Target, a DUF2750 domain-containing protein from Gammaproteobacteria: MSITSKTDEEIIAIAQPMIDAVVNASNRQDWAAFCAYQTDEEAQDPNNKEHVLKLWQENEFFTSLSLDREILAVLRNNEVAQIVWKQTSDVVPGERLARYFIKEIDQQIKEIGFLIN

Starting minibinder: RYYDEDFKTLKELLEYYGIDADEDTLRQNYFETEDPHVDFLLLPVDENLKLLIEFDAETGEIIELYVDEKEQ

Structure prediction before any mutation:
Amino acid sequence: MSITSKTDEEIIAIAQPMIDAVVNASNRQDWAAFCAYQTDEEAQDPNNKEHVLKLWQENEFFTSLSLDREILAVLRNNEVAQIVWKQTSDVVPGERLARYFIKEIDQQIKEIGFLIN
Amino acid sequence: RYYDEDFKTLKELLEYYGIDADEDTLRQNYFETEDPHVDFLLLPVDENLKLLIEFDAETGEIIELYVDEKEQ
């Protein structure tokens, strides 16, 4: 079933627990939990892991992410749903635009992108 | 990219859809980033089309366009 045929509310209901899990994993610096929804190719890519580990080491924002979020938009095109919100930190001031990309692959909902700008 | 249209700049995109660049209206959906050369604009074009536009804040050049096209 294509994720892009669902309503905003349906997509958000699917994505919120995934986003909660990846945010909690980031706050714990738990790579196994952080990559749990990624494709095998991305989860096993050493460049992906090194990048994330470096962010955790260098930037307190990414290890203190707030679990409170207001979804700004859902965008769906070409079998991909993008969920957009303002991400904040419990300790670092400022707001950053967060974007989470999901797609159904082999009857599983996978994360195919997570970007905080 | 998901969208088939290929705009070079934010100005071209706004002109194409006939959207007034009223600063106050655009400001509500305008997002700066940690990169001083990258901003985002969330643009509800009409009831069936919504765009998230990643662009260079200095030149107005579009970096990436993300589309929501509602079916049915």
């Amino acid at each position: 079933m294509s994720i892009t045929s669902k309503t905003d509310e349906e997509i958000i209901a699917i994505a919120q627990p995934m986003i909660d899990a990846v945010v909690n994993a980031s706050n714990r610096q738990d790579w196994a939990a952080f990559c749990a929804y990624q494709t095998d190719e991305e989860a096993q890519d050493p460049n992906n892991k090194e990048h994330v580990l470096k962010l955790w080491q260098e930037n307190e924002f990414f290890t203190s992410l707030s679990l409170d979020r207001e979804i700004l938009a859902v965008l769906r095109n070409n079998e991909v749903a993008q969920i957009v919100w303002k991400q904040t930190s419990d300790v670092v001031p400022g707001e950053r635009l967060a974007r989470y990309f999901i797609k159904e692959i082999d009857q599983q909902i996978k994360e195919i992108g997570f970007l905080i700008n | 990219r998901y969208y088939d249209e290929d705009f070079k700049t934010l100005k071209e995109l706004l002109e194409y859809y006939g959207i007034d660049a009223d600063e106050d209206t655009l400001r509500q959906n305008y997002f700066e980033t940690e990169d001083p050369h990258v901003d985002f604009l969330l643009l509800p074009v009409d009831e069936n089309l919504k765009l998230l536009i990643e662009f260079d804040a200095e030149t107005g050049e579009i970096i990436e366009l993300y589309v929501d096209e509602k079916e049915q």

All structures and binding effects described here are predicted by computation; none has been measured.

## Trial 1: T33L/D68Q

T33L/D68Q is predicted to impair binding severely. In the starting binder, Thr33 touches target Asn117, while Asp68 rests against target Leu75 and engages Arg76 through a salt bridge and a hydrogen bond to its backbone. The variant has no reliable binding pose, and the edits cannot be judged separately. The starting sequence remains the working design.

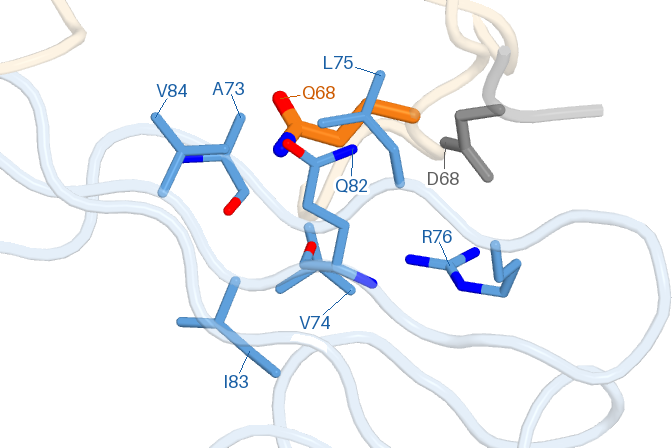
D68Q overlaid on the earlier pose near target Leu75 and Arg76, with the old side chain gray, the new one orange and target residues blue. Dashes in these pictures mark polar contacts in a single prediction; the description keeps to bonds found in a majority of the models.

## Trial 2: F40L

F40L is predicted to impair binding sharply. Binder Phe40, on the second strand, lies against target Leu97, Arg99 and Asn117. With leucine, no dependable pose emerges, suggesting that this design relies on the ring's broad surface.

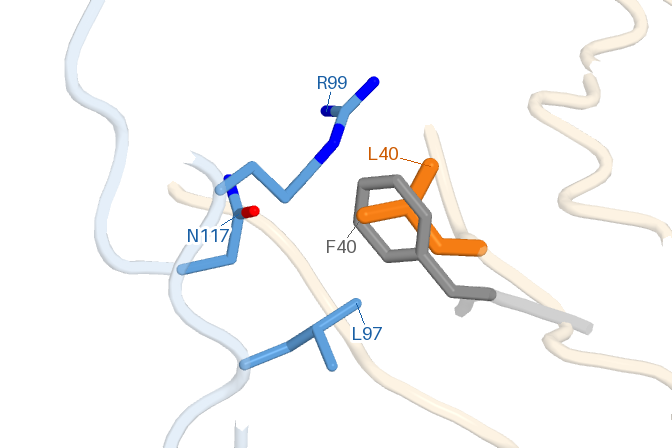
F40L beside target Leu97, Arg99 and Asn117.

## Trial 3: F40L/Y66Q

With F40L/Y66Q, predicted binding is heavily impaired. Binder Tyr66, on the fourth strand, hydrogen-bonds to target Arg99 and touches Phe101. The variant lacks both aromatic rings and cannot be placed reliably. Since F40L already does this alone, all we learn of Gln66 is that it offers no rescue.

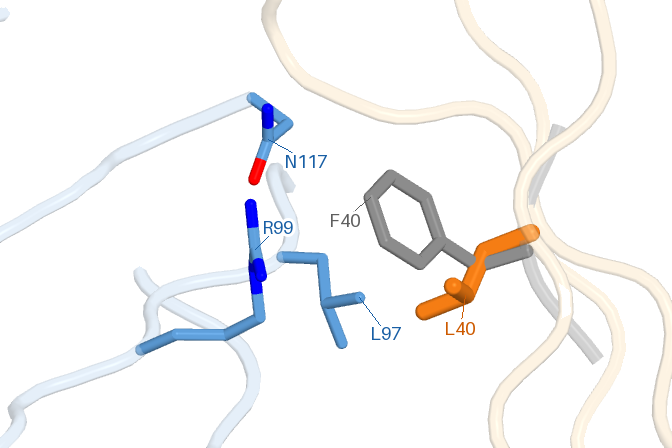
F40L overlaid on the earlier pose, with target Leu97, Arg99 and Asn117.

## Trial 4: Y66H/V67H/D68Y

Y66H/V67H/D68Y is predicted to impair binding greatly. It rewrites the binder stretch facing target Leu75 to Asn77, replacing the Tyr66 hydroxyl, the Asp68 charge and the lightly engaged Val67. Without a trustworthy pose, the loss cannot be assigned to any one edit.

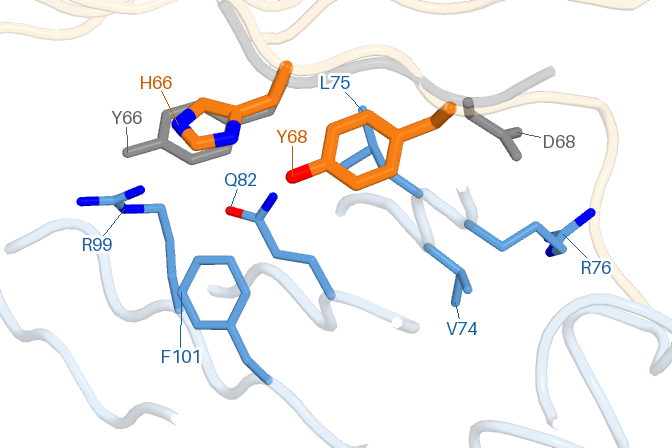
D68Y and Y66H overlaid on the earlier pose near target Leu75, Arg76, Arg99 and Phe101.

## Trial 5: V67L/K70E

A large impairment of binding is predicted for V67L/K70E. Binder Val67 only grazes target Leu75, Arg76 and Asn77, and binder Lys70 makes no lasting contact, yet the variant has no settled pose. These contacts do not explain the result, though leucine generally favors strands less than valine does.

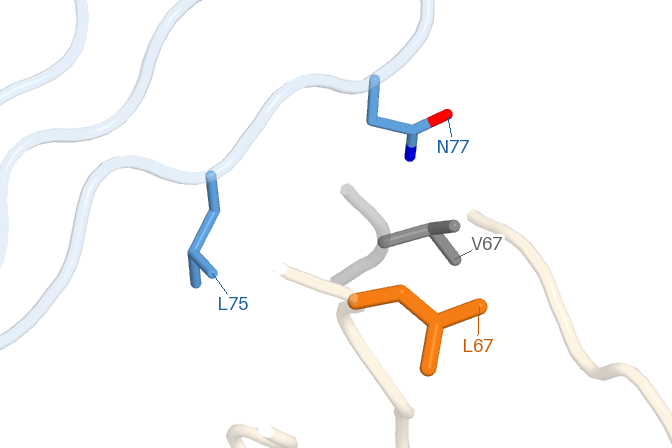
V67L near target Leu75 and Asn77.

## Trial 6: L42F/L51N

L42F/L51N is predicted to impair binding. Binder Leu42 touches target Ala73, and phenylalanine reaches Leu72 as well. Binder Asn51 loses leucine's faint contact with target Leu75.

Elsewhere, binder Leu52 shifts from target Leu75 to Leu97. Hydrogen bonds from binder Glu34 and Lys50 to the backbones of target Asn117 and Val74, respectively, disappear, although binder Glu69 gains one to target Asn77. The rearrangement seems to cost more than it adds.

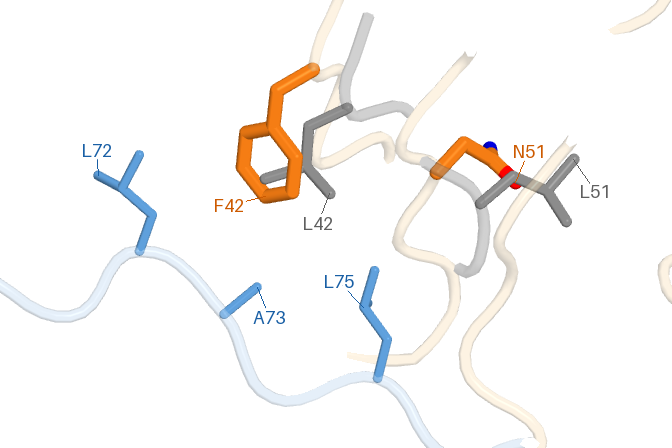
L42F and L51N with target Leu72, Ala73 and Leu75.

## Trial 7: F40V

F40V is predicted to impair binding drastically, leaving no credible pose. Valine suits a strand, but it is probably too short to cover target Leu97, Arg99 and Asn117 as the binder's phenylalanine does.

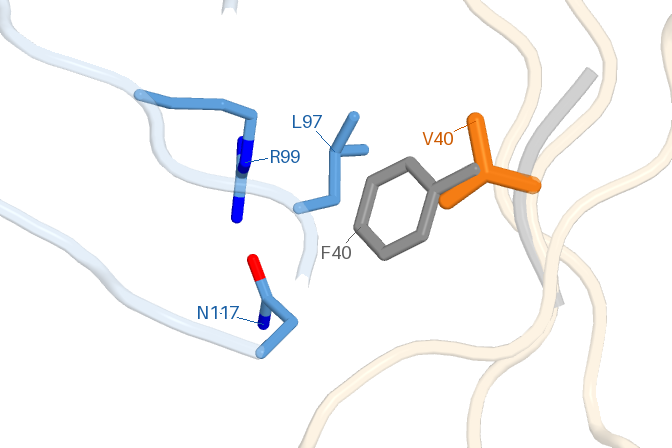
F40V overlaid on the earlier pose beside target Leu97, Arg99 and Asn117.

## Trial 8: D68S

D68S is predicted to improve binding and becomes the working design. Binder Ser68 gives up the salt bridge to target Arg76 and the contact with Leu75, and instead hydrogen-bonds to Arg76 through its own backbone. Next door, binder Val67 forms a backbone-to-backbone hydrogen bond with Arg76.

Binder Tyr66 also meets target Leu75, and binder Lys50 bonds to the backbone of target Leu72, while binder Phe31, Thr33 and Glu34 lose some packing. A compact, neutral residue at 68 may let the two strands pair more closely, which appears to be worth more than the salt bridge.

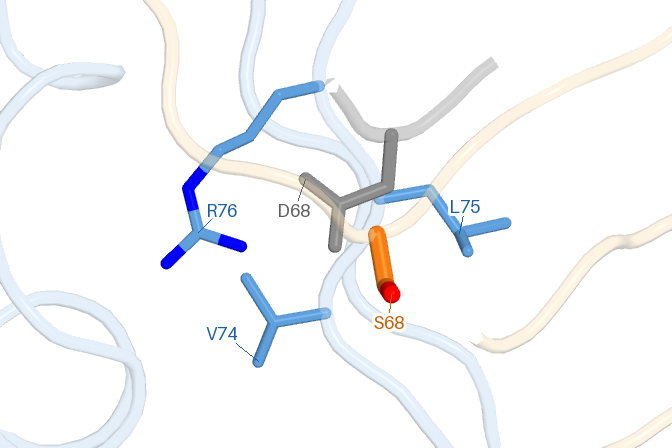
D68S beside target Val74, Leu75 and Arg76.

## Trial 9: F40L/V67S

F40L/V67S leaves predicted binding about the same. Binder Leu40 keeps contact with target Arg99 but loses Leu97 and Asn117. Binder Ser67 preserves the bond to target Arg76, which needs only backbone atoms.

Other contacts are traded: binder Leu52 gains target Arg99, for example, while binder Tyr66 loses its hydrogen bond there. Leu40 is now tolerated, perhaps because the strand pairing that came with Ser68 reduces reliance on Phe40, though Ser67 may contribute. Neither edit is kept.

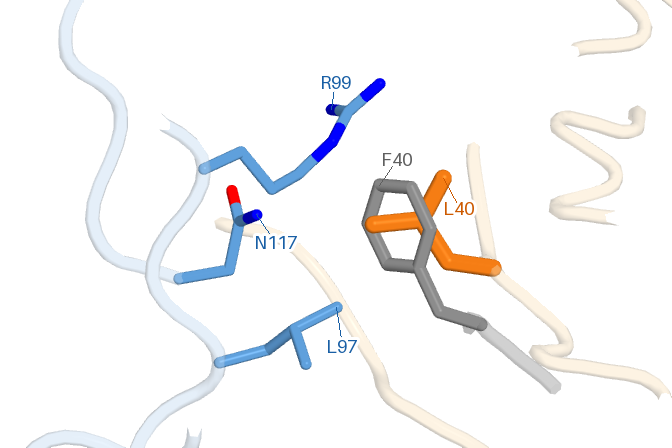
F40L with target Leu97, Arg99 and Asn117.

## Trial 10: Y66N

Y66N is predicted to impair binding. Binder Asn66 still touches target Leu75, but tyrosine's hydrogen bond to target Arg99 is gone. Asparagine can form such bonds, so the likely problem is its shorter reach and smaller surface.

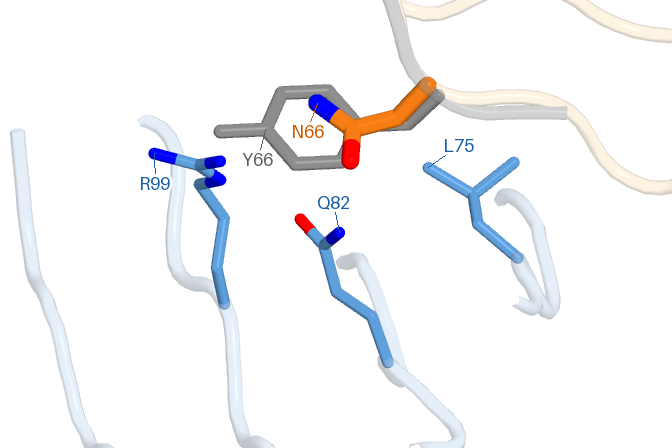
Y66N near target Leu75, Gln82 and Arg99.

## Trial 11: F31Y/F40L/Y66W

F31Y/F40L/Y66W is predicted to improve binding, and all three edits enter the working design. Binder Tyr31 keeps phenylalanine's contacts with target Lys86 and Leu97, while binder Leu40 retains only Arg99. Binder Trp66 gives up the hydrogen bond to Arg99 but spreads over target Leu75, Arg76, Asn77, Val80, Gln82 and Phe101.

Binder Glu54 now forms a salt bridge with target Arg99, and binder Glu64 hydrogen-bonds to target Asn77, although binder Leu42 and Glu71 lose some packing. The broad indole ring suits this partly hydrophobic patch and is a plausible source of the gain, but no variant isolates it.

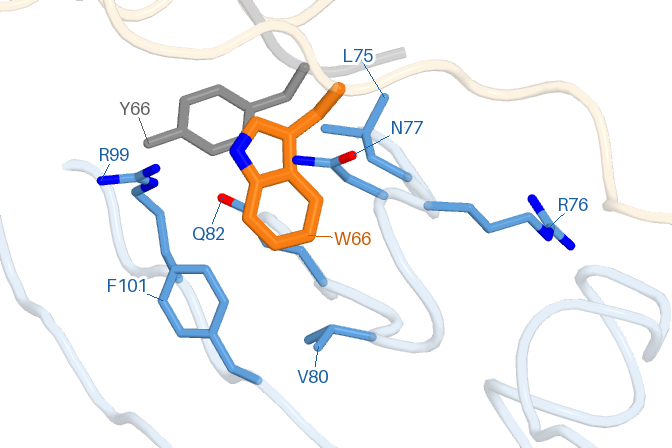
Y66W among target Leu75, Arg76, Asn77, Val80, Gln82, Arg99 and Phe101.

## Trial 12: E34D/L40A

Binding is predicted to be badly impaired by E34D/L40A. Binder Glu34 only brushes target Ile116 and Asn117, whereas binder Leu40 leans on target Arg99. No dependable pose remains. Alanine may leave a gap beside the arginine, though the shortened loop residue could also matter.

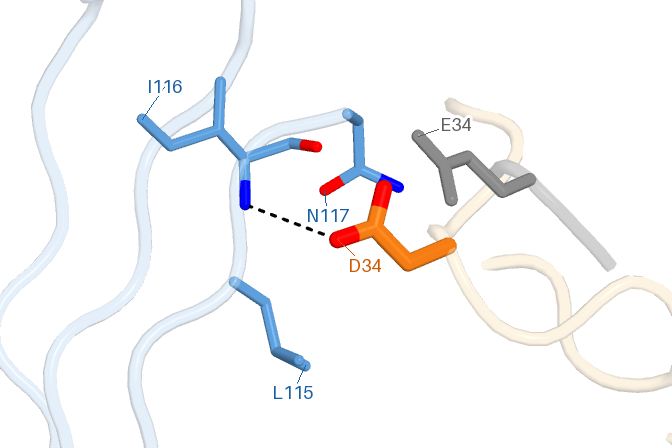
E34D near target Leu115, Ile116 and Asn117.

## Trial 13: L40Q/W66H/K70W

L40Q/W66H/K70W is predicted to impair binding severely, and the complex cannot be modelled reliably. The edits replace binder Leu40 at target Arg99, shrink the ring at binder position 66, and put a bulky indole where binder Lys70 meets target Ser5, Lys6 and Arg76. Losing Trp66's wide coverage is a plausible cause, but the effects are inseparable.

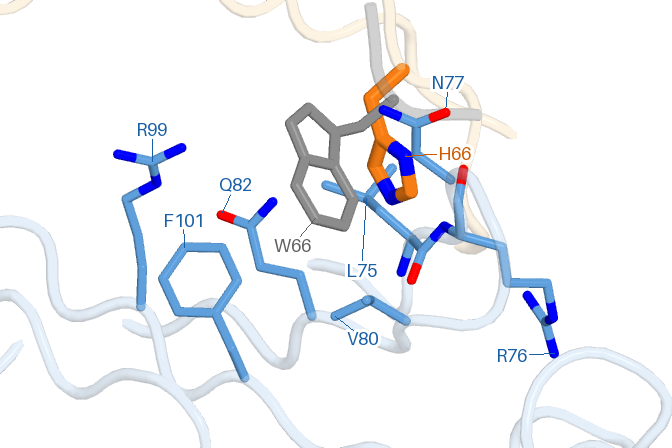
W66H overlaid on the earlier pose near target Leu75, Val80, Gln82 and Phe101.

## Trial 14: L40H/L52A

For L40H/L52A, the prediction is a steep impairment of binding, with no settled pose. Binder Leu40 touches target Arg99, and binder Leu52, on the third strand, touches target Leu75. Histidine may fit poorly beside the arginine, or alanine may leave Leu75 uncovered.

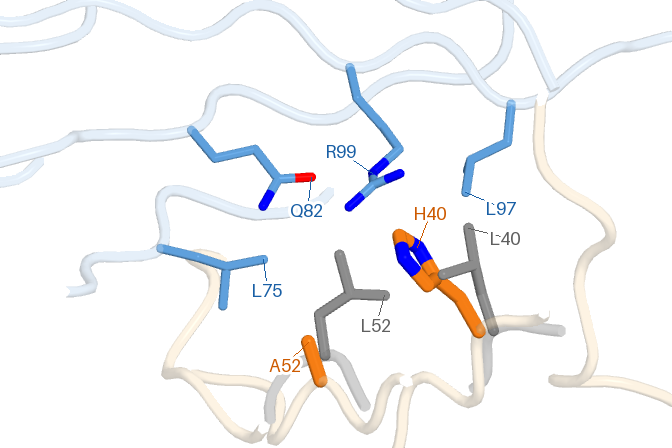
L52A and L40H overlaid on the earlier pose with target Leu75, Gln82, Leu97 and Arg99.

## Trial 15: E32L/L52V

E32L/L52V is predicted to impair binding greatly. Binder Glu32 makes only a glancing contact with target Asn117, and valine shortens the binder side chain that meets target Leu75. No reliable pose is found. Both variants that trim Leu52 fare badly, hinting that its length matters, although each carries another edit.

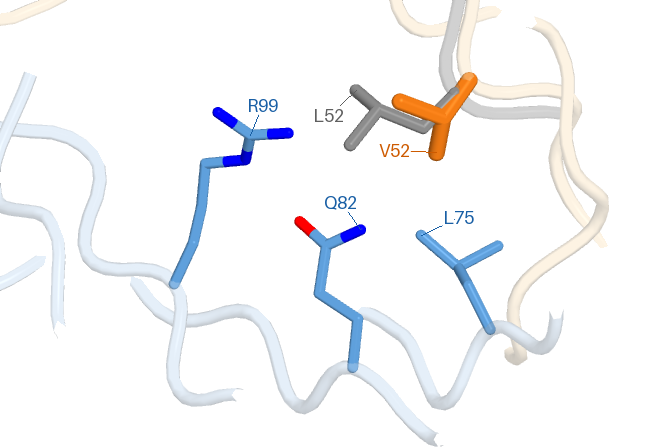
L52V overlaid on the earlier pose near target Leu75, Gln82 and Arg99.

## Trial 16: K70P

K70P has essentially no effect on predicted binding. Binder Pro70 keeps lysine's contacts with target Ser5 and Arg76 and loses Lys6. This loop position apparently needs neither a positive charge nor a long side chain. The working design retains Lys70.

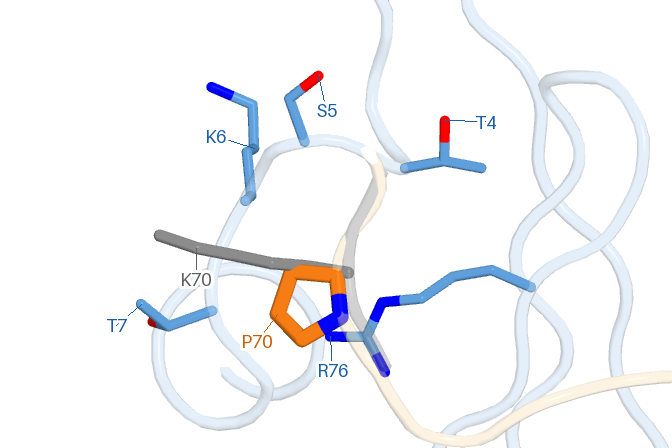
K70P beside target Ser5, Lys6 and Arg76.

## Trial 17: L65H

L65H is predicted to impair binding sharply, leaving no trustworthy pose. Binder Leu65 hardly reaches target Asn77, so direct contacts do not account for this. The leucine may instead support the binder's fold, holding in place the strand that carries Trp66.

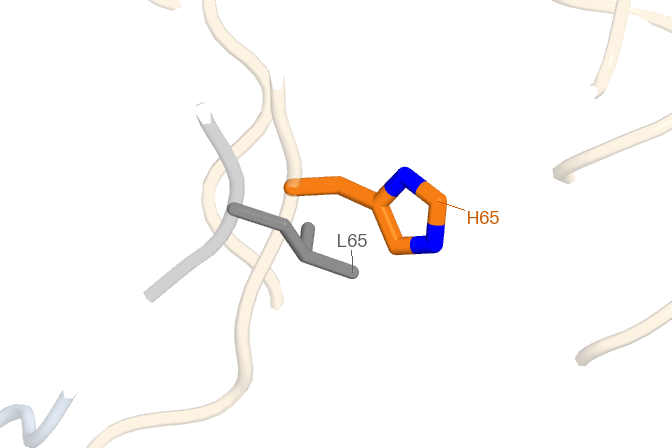
L65H overlaid on the earlier pose, with no target residue close enough to draw.

## Trial 18: L40N/S68N

L40N/S68N is predicted to improve binding and is adopted as the working design. Where binder Leu40 simply touched target Arg99, Asn40 hydrogen-bonds to both Arg99 and Asn117. Binder Asn68 keeps serine's backbone bond to target Arg76.

Binder Glu32 adds a backbone hydrogen bond to target Asn117, and binder Leu52 and Glu54 settle against target Arg99. A short amide seems well matched to these polar partners, though the gain belongs to the two edits together.

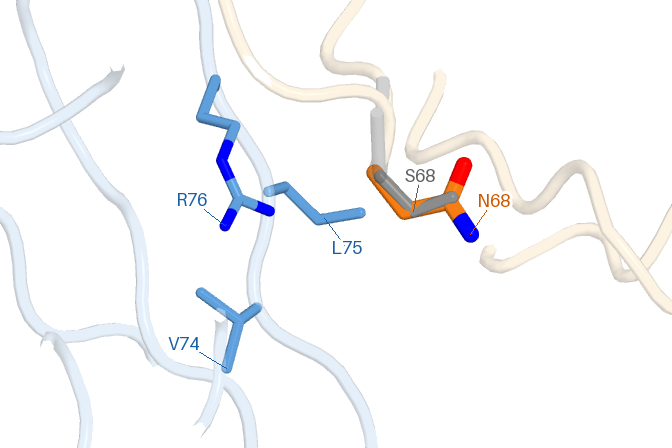
S68N beside target Val74, Leu75 and Arg76.

## Trial 19: E34D/N48D/V67S

E34D/N48D/V67S is predicted to impair binding and is not kept. Binder loop positions 34 and 48 have no persistent target contact before or after, and binder Ser67 retains the backbone bond to target Arg76. The contacts leave the decline unexplained; added negative charge or a less stable strand could contribute.

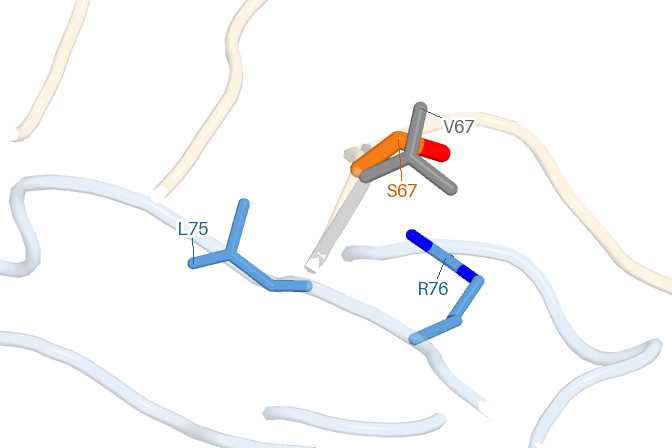
V67S near target Leu75 and Arg76.

## The final design

The best design overall comes from trial 18. It differs from the start by F31Y/F40N/Y66W/D68N and is predicted to bind far better, with a confidently modelled interface.

Final sequence: RYYDEDFKTLKELLEYYGIDADEDTLRQNYYETEDPHVDNLLLPVDENLKLLIEFDAETGEIIELWVNEKEQ

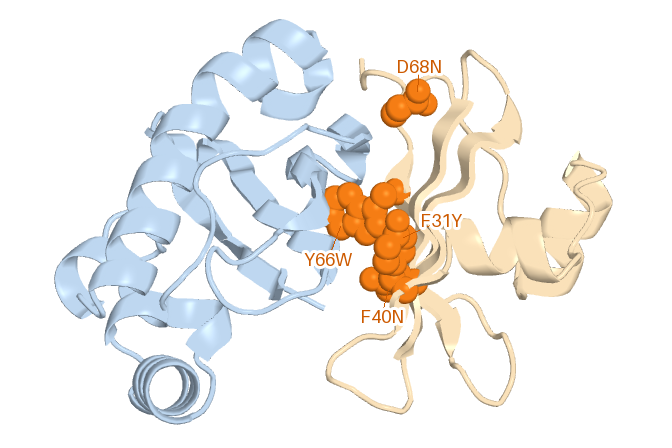
The whole final complex, with the target pale blue, the binder pale orange and side chains that differ from the start as orange spheres.

## What the predictions favor

The predictions favor a binder that pairs its backbone with the target around Arg76 and Asn77, using binder Leu65, Val67 and Asn68. Position 68 does best with a compact, neutral serine or asparagine, and the original salt bridge is dispensable. Further along, binder Glu71 adds hydrogen bonds to target Thr4, Asn78 and Glu79.

Binder position 66 favors a large aromatic side chain, with tryptophan covering the patch around target Leu75, Val80 and Phe101. Binder Leu52 supplies further hydrophobic contact at target Leu75, and an aromatic ring at binder position 31 lies against target Lys86 and Leu97. Target Arg99 is served by a salt bridge from binder Glu54 and a hydrogen bond from binder Asn40, which also reaches target Asn117.

The predictions argue against smaller side chains at binder position 66, histidine at 65 and, with less certainty, trimming Leu52. Position 40 depends on context: leucine or valine there severely impairs predicted binding of the starting design, and leucine is tolerated only in variants that also carry Ser68 and other edits.